# Nanobody variants against a DUF3630 family protein

Target, a DUF3630 family protein from Gammaproteobacteria: MSWMPISKDALENEIASQCKDISDEELAYFNKIRVPLESVKIERWGNTESGFVVAKVGATIIFYEDIEEGFEITELNEQGAISDYGASQFTLQQVINQLRASTS

Starting nanobody (both chains numbered sequentially): QVQLQESGGGLVQAGGSLRLSCAASGSTGTFDRMGWYRQAPGKQREFVAISKDDSLFYAGSVKGRFTISRDNAKNTVYLQMNSLEPEDTAVYYCNVKQDHVRYWGQGTQVTVSA

Structure prediction before any mutation:
């Protein structure tokens, strides 16, 4: 009954599911920026845990926040970990459109 | 459609306590995740606390002072806020997720005076 971190396979399935709900143009953009799921440390709420980077644009990364169950946009800290991010709970479509707008 | 109603906000002096409630209606099931967020004027909304799968999570700034709890029979989540500080002043929002859809309340104002 206790919460467990999302597995790599489960996150891949979640991403695939959300890709079905976006346009061809949005999917093409995501395919340009996505990376193979990359394990990363997350420093959140007093604990060090693990998660996955999903996409990168320059220093900006997208990761899946598996407690809030949404995507977040941030940058890795000096130690290469995620430690400062918003409370956005974005869908994949939302992060794609936010990054597309910011690259103009 | 799920509808959320927050209550329990108000004006309180530093060191005081408030208890927020959020009742969910319009749902035929329970929620696996219920939580609280807050937004101060001119700032981004920030995480406060989440109750998920029998686990509780708190922002570092509120840990030890705030307690999240829930009554699944009433589809209601609570936030007990003790030792309130002026920096806790914000609109507090309830958030739940059901069937891949996120729902937010309209918010309740908490104002902590020095």
């Amino acid at each position: 009954m206790s919460w467990m971190p999302i597995s790599k396979d489960a996150l891949e399935n979640e991403i695939a599911s959300q890709c079905k709900d976006i346009s061809d143009e949005e999917l093409a953009y995501f395919n340009k920026i996505r990376v193979p799921l990359e394990s990363v440390k997350i420093e959140r709420w007093g604990n060090t845990e693990s998660g996955f980077v999903v996409a990168k644009v320059g220093a900006t990364i997208i990761f899946y926040e598996d407690i809030e169950e949404g995507f977040e946009i941030t940058e890795l800290n000096e130690q290469g970990a995620i430690s400062d991010y918003g409370a956005s709970q974005f869908t994949l479509q939302q992060v794609i459109n936010q990054l597309r707008a910011s690259t103009s | 459609q799920v509808q959320l109603q927050e209550s329990g906000g108000g004006l309180v002096q530093a060191g005081g306590s408030l208890r927020l409630s959020c009742a969910a209606s319009g749902s035929t099931g329970t929620f696996d995740r219920m939580g609280w967020y807050r937004q101060a004027p001119g700032k981004q909304r920030e995480f406060v606390a989440i109750s998920k799968d029998d686990s509780l999570f708190y922002a570092g700034s509120v840990k030890g002072r705030f307690t999240i709890s829930r009554d699944n029979a009433k589809n209601t989540v609570y936030l007990q806020m003790n030792s309130l500080e002026p920096e806790d002043t914000a609109v507090y929002y309830c958030n739940v997720k059901q069937d891949h859809v996120r729902y937010w309340g309209q918010g309740t104002q908490v104002t902590v005076s020095a």

All structures and binding effects are computational predictions; none was measured experimentally.

## The polar contacts around target Glu69 and Gln89

D32K + N95H scored below the parent, the best design so far and here the starting nanobody. Binder Asp32 had lain near the like-charged target Glu69, while Asn95 in CDR3 had hydrogen-bonded to target Gln89. Lysine should relieve that repulsion, but the variant could not be docked reliably, so neither replacement could be assessed.

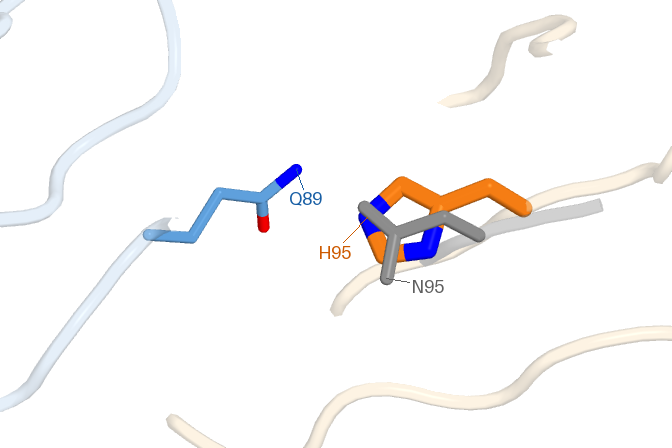
N95H beside target Gln89, with the old side chain gray, the new one orange and target residues blue. Here and below, any dashes link polar atoms that lie close in one sampled model; the discussion ignores those that don't recur across predictions.

D32Y + K52I + R102Y was predicted to weaken binding. In the parent, Lys52 formed a salt bridge with target Glu69 and hydrogen bonds to the backbone of Asp66 and Ile67, none of which isoleucine's side chain can make. Binder Arg102 bonded to the target's Glu68 and Glu69 backbone and to Gln89. The variant's placement was uncertain.

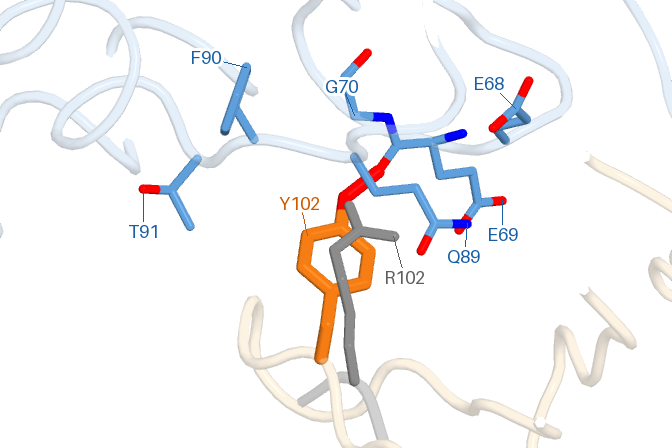
R102Y with target Glu68, Glu69 and Gln89.

The modelled interaction also got weaker with K52R + R102Y, again without a dependable pose. Position 52 stayed positive, but arginine's larger head group may have fitted differently, and tyrosine may not have reproduced the hydrogen bonds of Arg102.

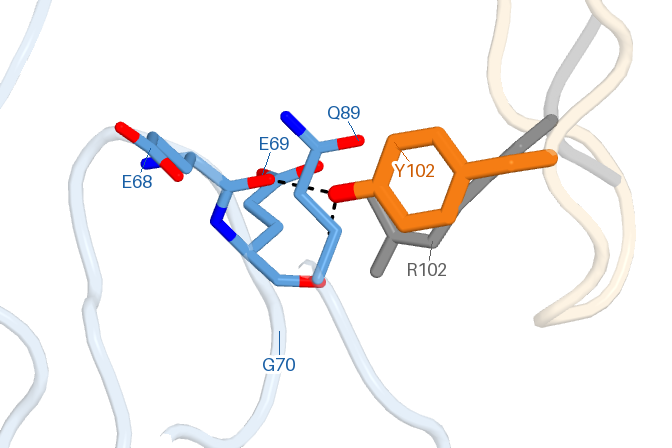
R102Y near target Glu68, Glu69, Gly70 and Gln89.

Y58G + R102D scored below the parent. Binder Tyr58 had only grazed target Trp45, whereas Asp102 put a negative charge where arginine had engaged an acidic loop. Repulsion was plausible, although no trustworthy pose emerged to show it.

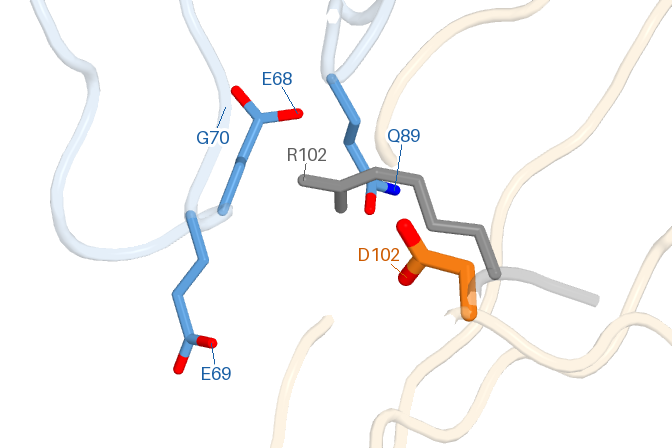
R102D with target Glu68, Glu69 and Gln89.

## CDR2 and the target's tryptophans

F57V + R102Q was predicted to weaken binding greatly, and its binding mode was unresolved. Phe57 in CDR2 had rested against target Trp3, Trp45 and Ile67. Valine offers that hydrophobic patch much less surface, and glutamine lacks arginine's reach and charge, so both could have contributed.

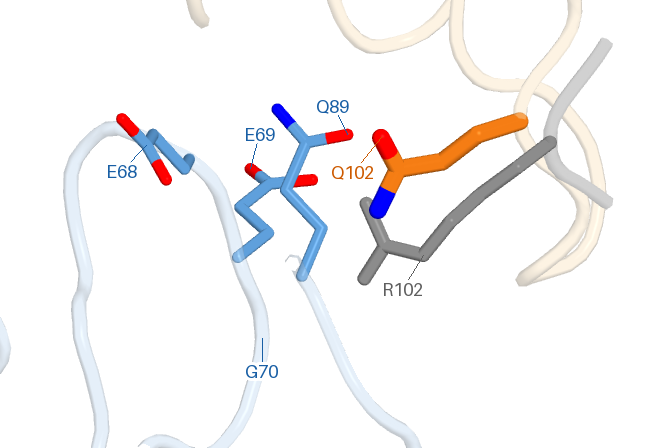
R102Q with target Glu68, Glu69 and Gln89.

With R33N + F57R + Y58E, the modelled interaction got weaker. The replacements shortened binder Arg33, which had hydrogen-bonded to target Gln89 and the Glu68 backbone, and put charged side chains beside the target's tryptophans. Docking was too uncertain to reveal new contacts.

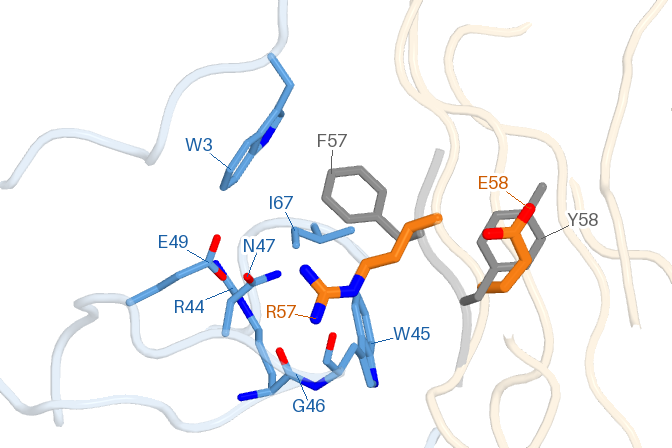
F57R + Y58E, laid onto the parent's pose, near target Trp3, Trp45 and Ile67.

D32R + R33L + S55D scored above the parent. In CDR1, Arg32 turned a like-charge encounter with target Glu69 into a salt bridge, and Leu33 traded arginine's hydrogen bonds for packing on that same glutamate. Where binder Ser55 had just brushed target Trp3, aspartate lay against Met1, Ser2 and Trp3 and hydrogen-bonded to the Trp3 backbone. These gains apparently outweighed losses that included the bond from binder Asn95 to Gln89. All three replacements were carried forward in the new parent.

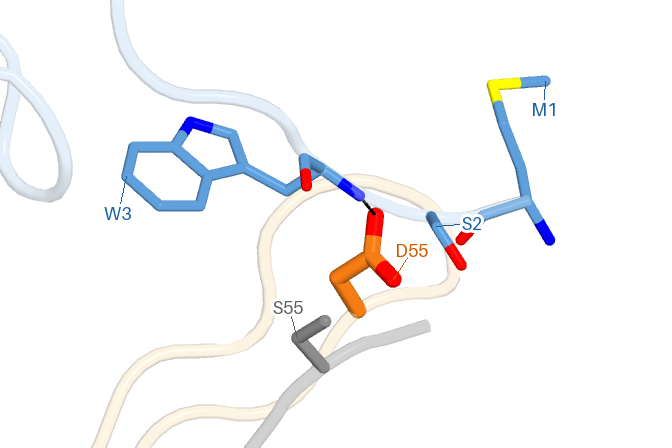
S55D with target Met1, Ser2 and Trp3.

D53G + D55Y was predicted to weaken binding. Binder position 53 made no lasting target contact in either form. Tyr55 still covered the target's N terminus, with its hydrogen bond shifted from the Trp3 backbone to that of Ser2. Glycine may have loosened CDR2, but the contacts gave no clear cause.

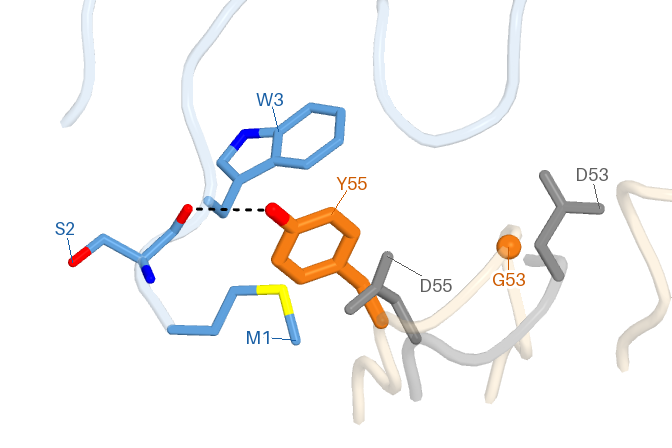
D53G + D55Y with target Met1, Ser2 and Trp3.

## CDR3 along the target's acidic loop

The modelled interaction got weaker with D54F + K97R. Binder residue 54 had no consistent target contact before or after. Arg97 kept lysine's hydrogen bond to the target Glu69 backbone and packed on that residue, but the salt bridge disappeared, suggesting that positive charge alone did not ensure the right geometry.

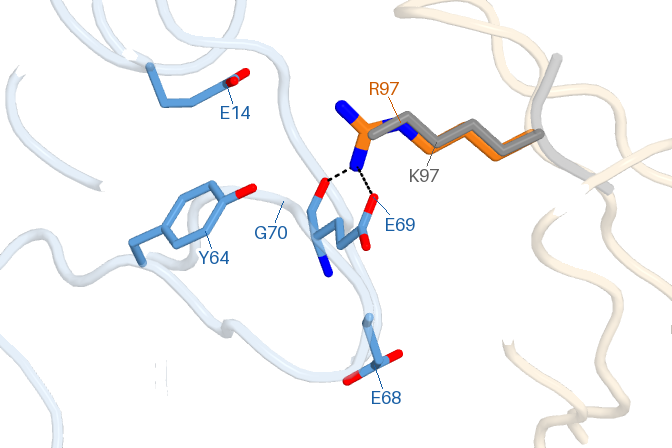
K97R with target Glu14, Tyr64 and Glu69.

D55Y + R102K scored about level with the parent. Lys102 reproduced arginine's hydrogen bonds to target Gln89 and the Glu68 and Glu69 backbone, as a long, positive donor might. Tyr55 again bonded to the target Ser2 backbone, and evidently did not force a decline in every combination.

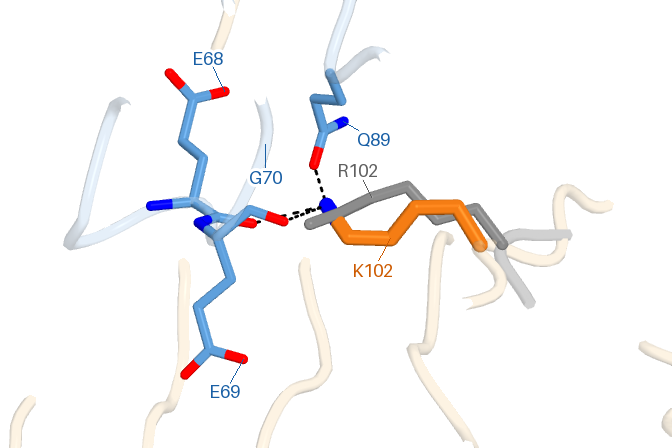
R102K with target Glu68, Glu69 and Gln89.

F57L + R102S fell below the parent's score. Leu57 still met target Trp3 but no longer reached Ile67. The short Ser102 bonded to target Gln89 while giving up the Glu68 and Glu69 backbone, and binder Lys97 lost its salt bridge. A new backbone hydrogen bond between binder Gly60 and target Trp45 evidently did not compensate.

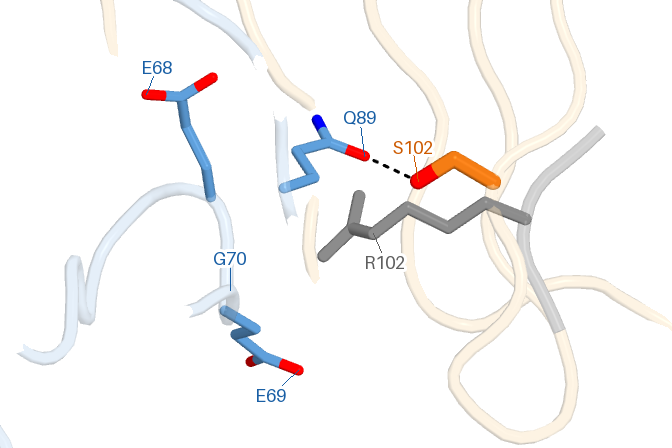
R102S with target Glu68, Glu69 and Gln89.

Predicted binding weakened with N95I + R102I. Binder position 95 lost its faint contact with target Gln89. Ile102 still packed on Gln89 but had no side-chain donor for the Glu68 and Glu69 backbone, a likely cost of making this site hydrophobic.

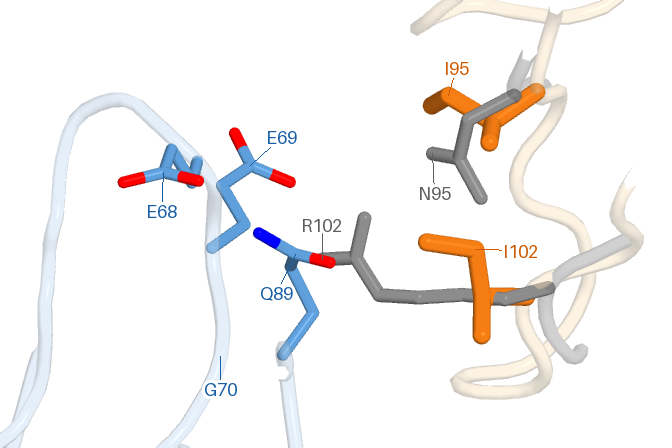
N95I + R102I with target Glu68, Glu69 and Gln89.

## CDR1 and the target's N terminus

R32K + L33N + D55F scored below the parent. Lys32 did not sustain arginine's salt bridge to target Glu69, perhaps because it is shorter, and Asn33 exchanged packing on Glu69 for a hydrogen bond. Phe55 covered target Met1, Ser2 and Trp3 but lacked aspartate's backbone hydrogen bond.

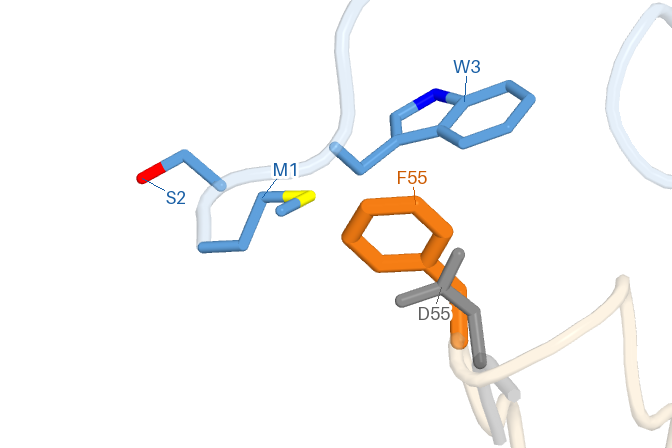
D55F with target Met1, Ser2 and Trp3.

The modelled interaction became much weaker with L33I + F57Y, conservative as both replacements were. Ile33 still packed on target Glu69, and Tyr57 met Trp45 as well as Trp3 and Ile67. However, binder Lys52 lost its packing on Trp3, and Asp55 lost its Ser2 contact and its bond to the Trp3 backbone. The added hydroxyl or the altered branching may have disturbed these neighbours.

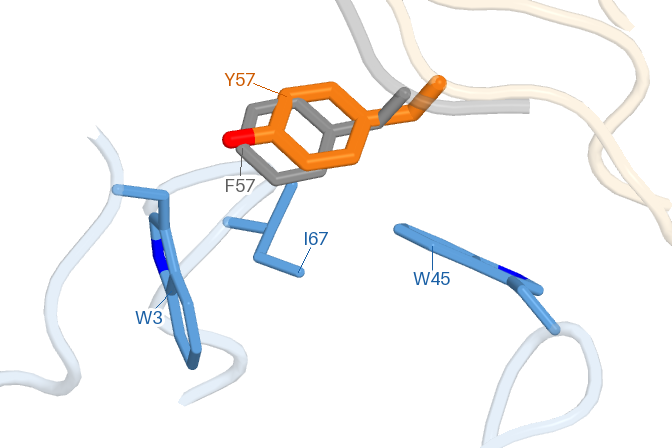
F57Y with target Trp3, Trp45 and Ile67.

## The helical edge and the centre of the interface

H100I + R102H was predicted to strengthen binding greatly. Binder His100 had scarcely reached target Thr91, whereas isoleucine packed against both Thr91 and the helix residue Gln18. His102 kept the bonds to the target's Glu68 and Glu69 backbone and the packing on Gln89, though not the hydrogen bond to Gln89. A compact donor thus seemed sufficient, but the gain could not be divided between the replacements. Both entered the new parent.

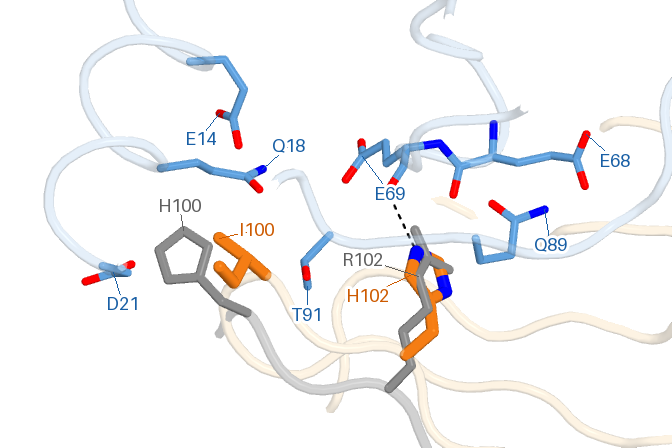
H100I + R102H with target Gln18, Glu68, Glu69, Gln89 and Thr91.

A59E + N95D + K97Y scored far below the parent. Tyr97 packed on target Glu69 but could not form lysine's salt bridge. Binder positions 59 and 95 remained in marginal contact with target Trp45 and Gln89, respectively. Removing a positive charge and adding negative ones probably suited this acidic surface poorly.

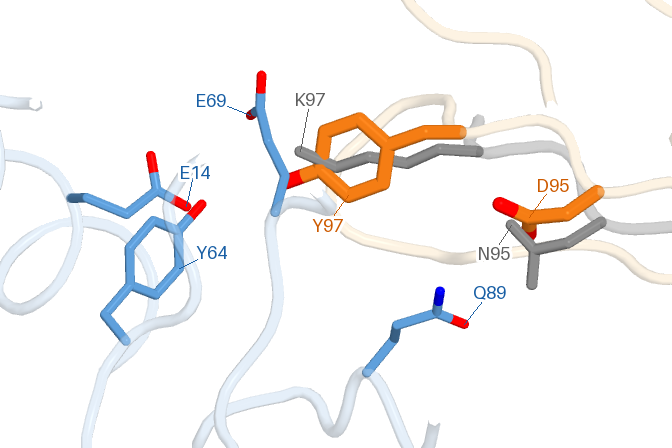
N95D + K97Y with target Glu14, Tyr64, Glu69 and Gln89.

With T30I + I50L, the modelled interaction got stronger. Binder residue 30 formed no stable target contact in either version. Leu50 packed on target Ile67 instead of Glu68, a better hydrophobic match. Binder Leu33, Phe57 and Trp104 also gained packing on target Glu68, Trp45 and Ala87, respectively, suggesting a closer overall fit. Both replacements were retained.

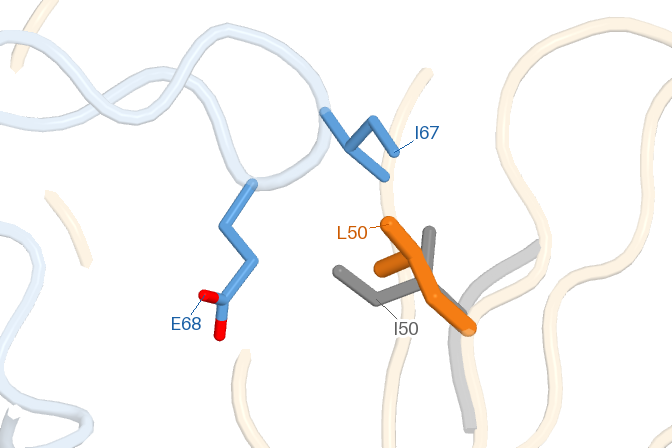
I50L with target Ile67 and Glu68.

## The interface as a whole

The best design carried T30I + D32R + R33L + I50L + S55D + H100I + R102H. It scored far above the starting nanobody, and its interface was predicted with confidence.

Final nanobody: QVQLQESGGGLVQAGGSLRLSCAASGSTGIFRLMGWYRQAPGKQREFVALSKDDDLFYAGSVKGRFTISRDNAKNTVYLQMNSLEPEDTAVYYCNVKQDIVHYWGQGTQVTVSA

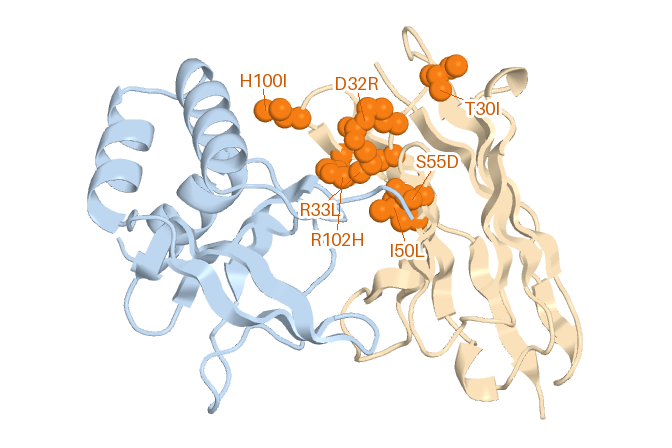
The final complex, with the target pale blue, the binder pale orange and side chains differing from the start as orange spheres.

The predictions favored surrounding target Glu69 with salt bridges from binder Arg32, Lys52 and Lys97, with Leu33 packed alongside. Binder position 102 appeared to need a donor able to reach the Glu68 and Glu69 backbone, as histidine, arginine and lysine did. Hydrophobic side chains suited the flanks: binder Leu50 on target Ile67, Phe57 among Trp3, Trp45 and Ile67, and Ile100 against Gln18 and Thr91. Binder Asp55 hydrogen-bonded to the target's N terminus. The unvaried framework residues Tyr37, Phe47 and Trp104 completed the interface at target Glu68, Trp45, Ala87 and Gln89.

The predictions disfavored variants that replaced Lys52, Phe57 or Lys97, even conservatively, that added acidic residues at 95 or 102, or that lost the backbone bonds from 102. Because every variant combined replacements, these preferences remain inferences about individual positions.